Biochemist: What is the target, and where does the binder sit?

Structural biologist: It is the protein component of ribonuclease P from Gammaproteobacteria. A nanobody lies across its strands and the neighbouring helices and loops. Every structure and outcome here is predicted rather than measured.

Biochemist: The target sequence is: MSLYSFQRHQRLLTPSQYKSVFDGADGRVSHSAFLLLATKTQPEQPARLGLIVAKKHLKRAVDRNGFKRVVRTQFRLAQHSLVGLDIVVLARPGCRELDSRQLAAEIEKYWPKLVRRCHNPSPDQPAKGKPRSTQ

The starting nanobody, numbered sequentially rather than by an antibody scheme, is: EVQLVESGGGVVQPGGSLRLSCAASGFDIESDFMSWVRQAPGKGPEWVSSIYGEYGFTMYADSVKGRFTISRDNSKNTLYLQMNSLRPEDTALYYCAKDGDDGSGIDRSSQGTLVTVSS

Predicted starting complex, target first:
């Protein structure tokens, strides 16, 4: 069995599992094409992935399945760095502006950002950033 | 152009209520992660509550759970924070915010409205 397999126990399957991530989100990272939300579980628990891809963002099922495939592939490749997290990936309107290769590259860059946010929370969580209105 | 304009602050007694509003323009709040953040005098920013997308998922800081309710009206592109059972420690400048698209966190915020809870 591959070190990078994606098995059923690595999936968020029920509404209550998804709700736990939303209610207990320890980290959030936004991109124009996707939103990453995560909550900490047990430190040694394999990471789990849930996906939300609304029809309004990608009308054709083939496009929604393409988005999901890219995300699942990137999750599999990064899974050992994501241990102890339950993660939900949500498609955002900007996903229409990226092809599969671009989407994969952006997700790959964003996993470390999500991990840092979950393990180094700030007082303005779930997000911290530069306010543009002050400069 | 993205703009966030808040209103509804004021002076209330402990146990009182206020409702804050945040009118957004230049983007669709239904498609974004929207937050209320507060900053007490002499303190750093403190996240209060968030709501995301068409699903309406809500999140609350432990310090406000059960007392504050975040909501929105998508037809008016407006975010709300209903604050009940207010306490002196809720005194702060409250502002609404949206995340930037580069993963750096909040990149737009309103100027803030002062909420003062005192006898």
């Amino acid at each position: 069995m591959s070190l990078y397999s994606f098995q059923r126990h690595q999936r968020l399957l029920t509404p209550s599992q998804y709700k736990s991530v939303f209610d207990g989100a320890d980290g959030r990272v936004s991109h124009s094409a996707f939103l990453l939300l995560a909550t900490k579980t047990q430190p040694e628990q394999p990471a789990r992935l849930g996906l939300i891809v609304a029809k309004k963002h990608l009308k054709r099922a083939v496009d929604r399945n393409g988005f999901k495939r890219v995300v699942r592939t990137q999750f599999r490749l990064a899974q050992h760095s994501l241990v102890g997290l339950d993660i939900v990936v949500l498609a955002r309107p900007g996903c229409r502006e990226l092809d599969s290769r671009q989407l994969a590259a952006e997700i790959e860059k964003y996993w470390p950002k999500l991990v840092r946010r979950c393990h180094n929370p700030s007082p303005d969580q779930p997000a911290k950033g530069k306010p543009r209105s002050t400069q | 152009e993205v703009q966030l304009v808040e209103s509804g602050g004021g002076v209330v007694q402990p146990g009182g209520s206020l409702r804050l509003s945040c009118a957004a323009s230049g983007f669709d709040i239904e498609s974004d992660f929207m937050s209320w953040v507060r900053q007490a005098p002499g303190k750093g920013p403190e996240w209060v509550s968030s709501i995301y997308g068409e699903y309406g998922f809500t999140m609350y800081a432990d310090s406000v759970k059960g007392r504050f309710t975040i909501s929105r009206d998508n037809s008016k592109n407006t975010l709300y924070l209903q604050m009940n059972s207010l306490r002196p420690e809720d005194t702060a400048l409250y502002y609404c915010a949206k995340d930037g698209d580069d993963g750096s966190g909040i990149d737009r915020s309103s100027q803030g409205t002062l909420v003062t809870v005192s006898s």

That is our reference until a variant beats it. What do the binder mutations D32Q, Y52L and D102M do?

Structural biologist: Predicted binding is greatly reduced, with no reliable placement of the nanobody. In the reference, D32 forms a salt bridge with target R92, Y52 rests against target L35 and L90, and D102's backbone hydrogen-bonds to target Y110. Losing either charge or the ring could matter.

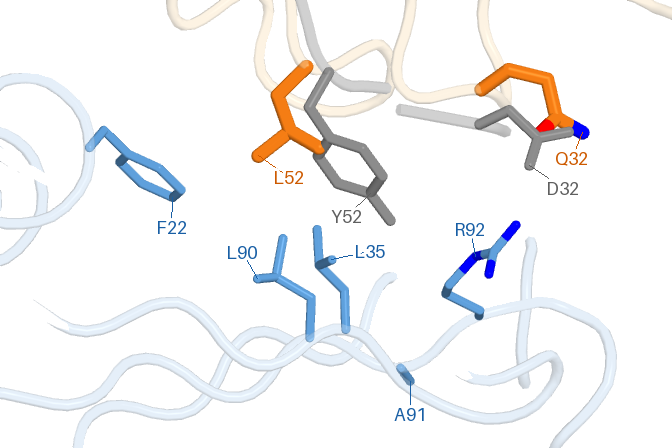
Y52L and D32Q near target L35, L90 and R92, with old side chains gray, new ones orange and target residues blue. Throughout, dashed lines are the polar contacts of just the one model drawn; the text follows the consensus of the predictions, so the two can differ.

Biochemist: And Y52T, E54K and G103L?

Structural biologist: They come out far behind in the prediction, and the pose is uncertain. G103's backbone normally bonds to target S30 and R117, an arrangement leucine may crowd. Threonine removes Y52's ring, and lysine brings a like charge near target K56.

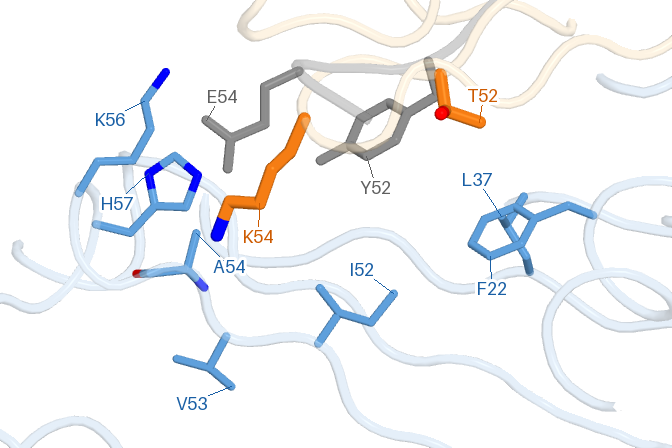
Y52T and E54K overlaid on the reference pose, near target L37, A54 and K56.

Biochemist: How about D102Y with I106H?

Structural biologist: The predicted effect is strongly negative, leaving no dependable complex to inspect. I106 only grazes target R28 and A127, while D102 bonds to target Y110, but this trial cannot separate them.

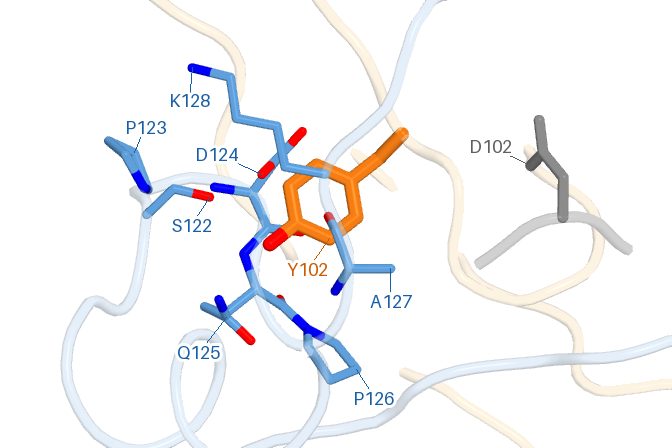
D102Y on the reference pose, beside target S122 through K128.

Biochemist: What does D102V do alone?

Structural biologist: It is predicted to impair binding severely, with no convincing pose. The original bond to target Y110 uses the binder's backbone, so it doesn't explain this. Aspartate's charge may suit this basic target, or it may support the loop's shape.

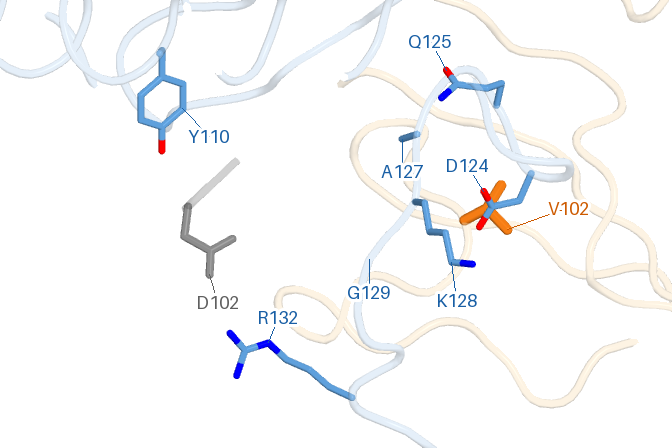
D102V on the reference pose, near target Y110, K128 and R132.

Biochemist: What about D101E and I106N?

Structural biologist: They are predicted to be highly deleterious, and the docking is unresolved. D101 sits against target S32 and pairs with target R92. Glutamate keeps the charge but may reach too far, though I106N could also be responsible.

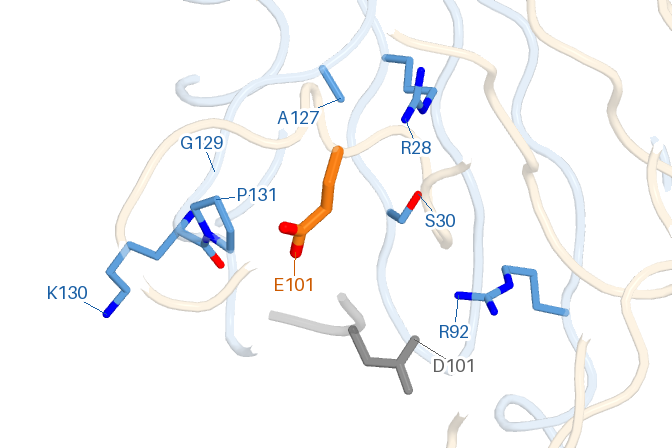
D101E on the reference pose, near target R28, S30 and R92.

Biochemist: And D99E, D101I and R108D together?

Structural biologist: Predicted binding is sharply reduced, without a trustworthy pose. D99 normally forms a salt bridge with target R28 and a hydrogen bond with target S30. Lengthening it and removing D101's charge may outweigh any relief of repulsion between binder R108 and target R132.

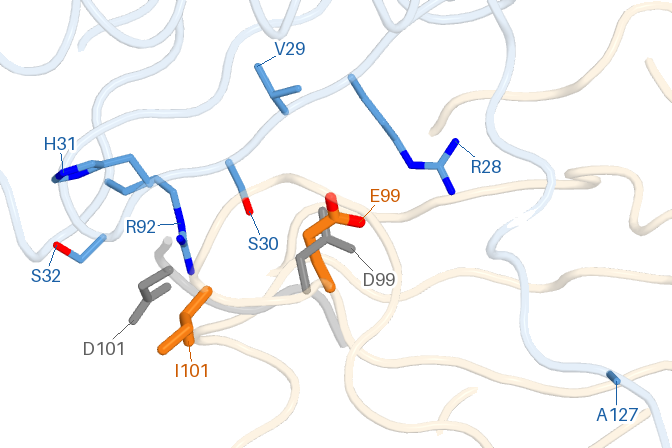
D101I and D99E beside target R28, S30, S32 and R92.

Biochemist: What happens with S31Y and G100A?

Structural biologist: Predicted binding is improved, and this becomes the reference. Serine contacts target P93; tyrosine also reaches target H57, and its backbone hydrogen-bonds to target R92. Binder M59 gains contact with target A25. Position 100 just brushes target S30 either way, so the ring's broader surface is a plausible, though unisolated, cause.

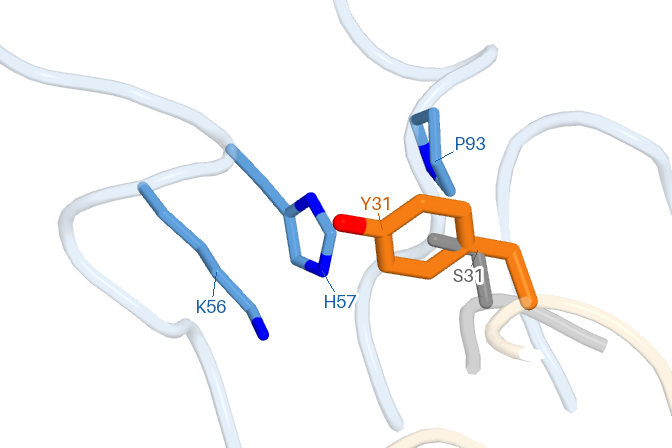
S31Y beside target K56, H57 and P93.

Biochemist: How do D99I and I106E fare?

Structural biologist: They fall far behind in the prediction, with no reliable pose. Isoleucine cannot replace D99's polar bonds to target R28 and S30. I106 now lies against target D124, which might repel a glutamate.

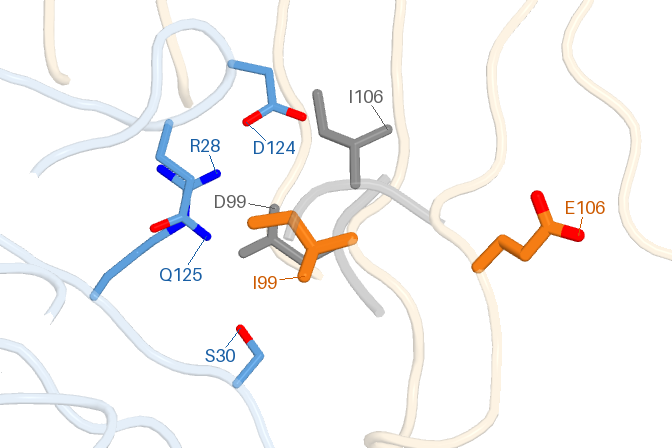
D99I and I106E on the reference pose, near target R28, S30 and D124.

Biochemist: And Y52E by itself?

Structural biologist: It is predicted to be strongly deleterious, leaving the placement uncertain. Tyrosine covers target L35 and L90, and burying a carboxylate against those leucines would probably be costly.

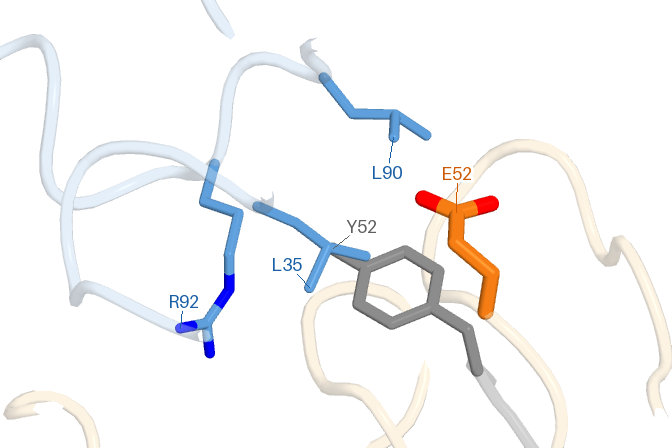
Y52E beside target L35, L90 and R92.

Biochemist: What about D32W, M59W and S104Y?

Structural biologist: The predicted effect is heavily negative, and no credible pose emerges. D32's charge pairing with target R92 becomes impossible, while large rings may not fit where M59 meets target A25 and S104 skims target R117.

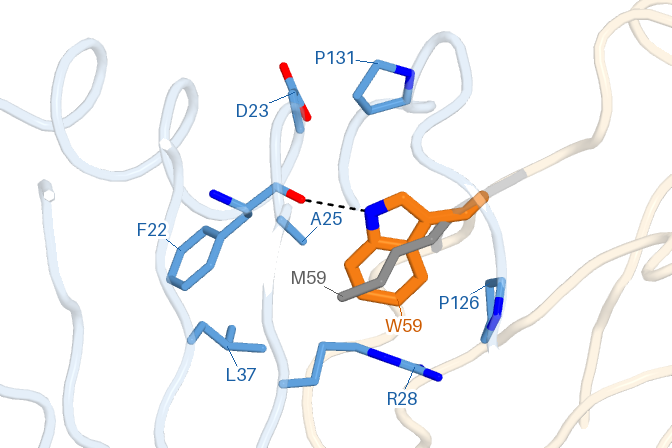
M59W near target F22, A25, R28 and P126.

Biochemist: And F57I with D102L?

Structural biologist: The pair is predicted to impair binding greatly, with the complex poorly defined. F57 contacts target F22 in the reference. Given the D102V result, I suspect the loss of aspartate near target Y110.

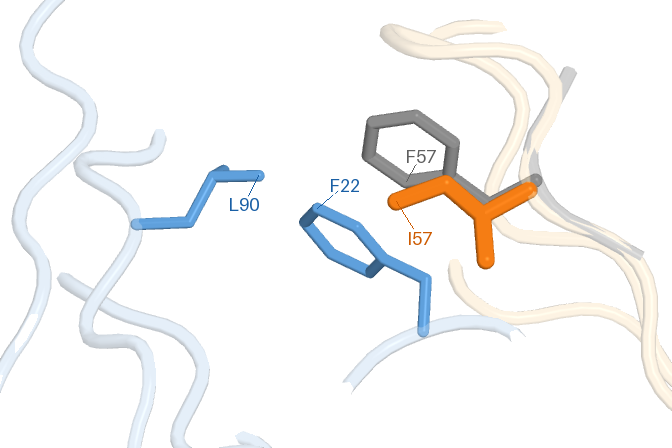
F57I on the reference pose, near target F22 and L90.

Biochemist: What does F57I do alone?

Structural biologist: It comes out ahead in the prediction and joins the reference, implicating D102L in the previous trial. Isoleucine keeps the contact with target F22 and adds target L37, so its branched shape may fit this hydrophobic patch better.

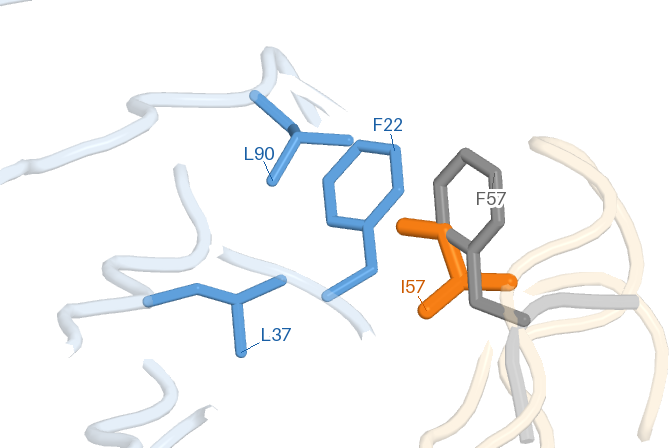
F57I beside target F22, L37 and L90.

Biochemist: How about Y52V, T58F and G103Y?

Structural biologist: Predicted binding is much reduced, and the nanobody shifts. Y52 now contacts target L35 and hydrogen-bonds to target R92, whereas valine hardly reaches L35. Y103 loses glycine's backbone bonds to target S30 and R117, and F58 makes no lasting contact. New contacts elsewhere, including binder W47 against target R28, apparently don't compensate.

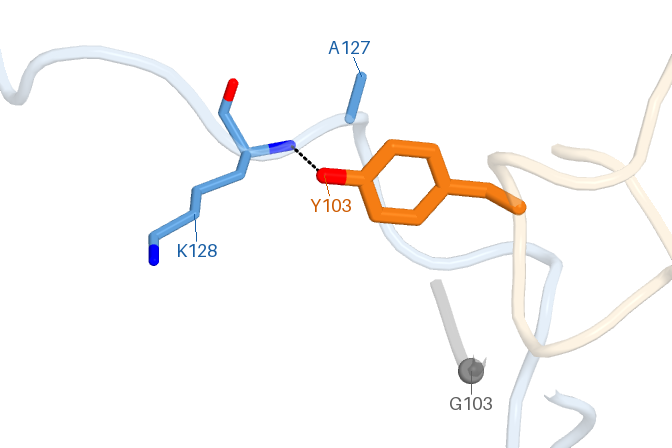
G103Y near target A127 and K128, with the reference binder overlaid on the variant's pose.

Biochemist: And G53P, T58I and S104T?

Structural biologist: The predicted effect is positive, and all three enter the reference. Their own contacts don't explain it: P53 and I58 have no steady partner, and position 104 still skims target R117. Binder D101 gains contact with target H31 and a backbone bond to target Y110, while losses include binder E30's salt bridge to target K56. The loops may be subtly reshaped.

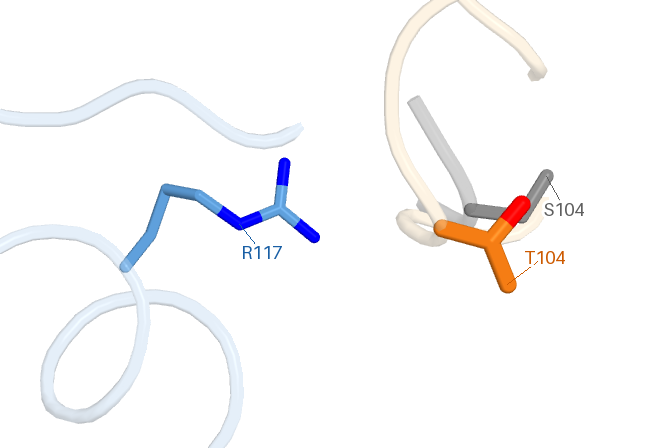
S104T beside target R117.

Biochemist: What about Y31K, D101N and T104E?

Structural biologist: They come out far behind in the prediction, in a shifted pose. K31 keeps the backbone bond to target R92 but loses tyrosine's contacts with target K56, H57 and P93. N101 hydrogen-bonds to target R92 in place of a salt bridge. E104 gains a bridge to target K113, seemingly too little in exchange.

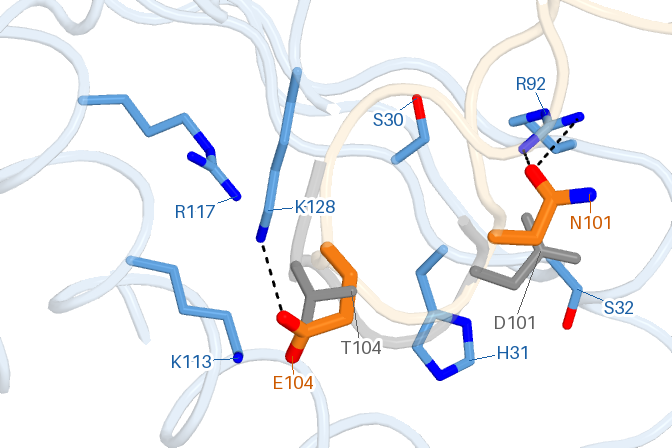
D101N and T104E near target S32, R92, K113 and R117.

Biochemist: And E30D, D102I and T104P?

Structural biologist: Predicted binding is greatly reduced, with no dependable pose. E30 has no steady contact in this reference, and T104 only grazes target R117. Replacing D102, near target Y110, is again suspect, although proline could also distort the loop.

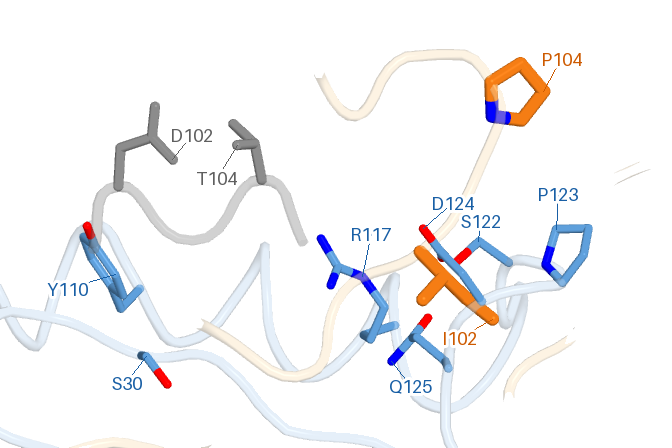
D102I and T104P on the reference pose, near target S30, Y110 and R117.

Biochemist: Which design is best overall?

Structural biologist: The one carrying S31Y, G53P, F57I, T58I, G100A and S104T, whose predicted binding is greatly improved over the start: EVQLVESGGGVVQPGGSLRLSCAASGFDIEYDFMSWVRQAPGKGPEWVSSIYPEYGIIMYADSVKGRFTISRDNSKNTLYLQMNSLRPEDTALYYCAKDADDGTGIDRSSQGTLVTVSS

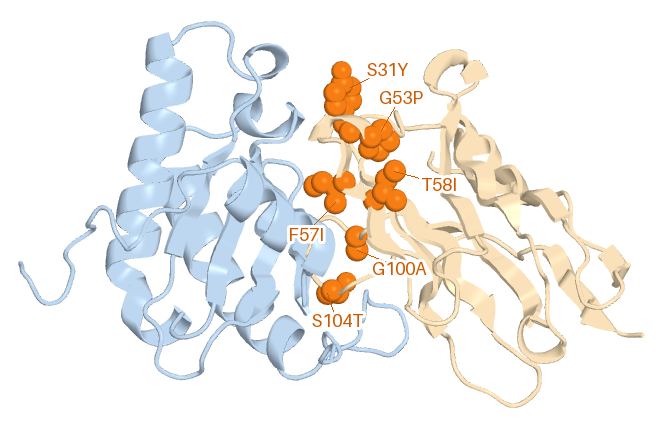
The final complex, with the target pale blue, the binder pale orange and side chains differing from the start as orange spheres.

Biochemist: So what does this target want from a binder?

Structural biologist: The predictions favor aspartates facing its arginines: binder D99 at target R28, and binder D32 and D101 at target R92. They favor hydrophobic cover too, with binder F33, Y52, Y55 and I57 over target F22, L35, L37 and L90, plus binder Y31 against target H57 and P93. Aspartate is preferred at binder 102, and glycine at 103, whose backbone pairs with target S30.

They disfavor hydrophobic replacements for D102, losing Y52's ring, bulk at 103, and lengthening or neutralizing D99 or D101. Only positions 52, 57 and 102 have evidence from single mutations; the rest is inferred from contacts and combined changes.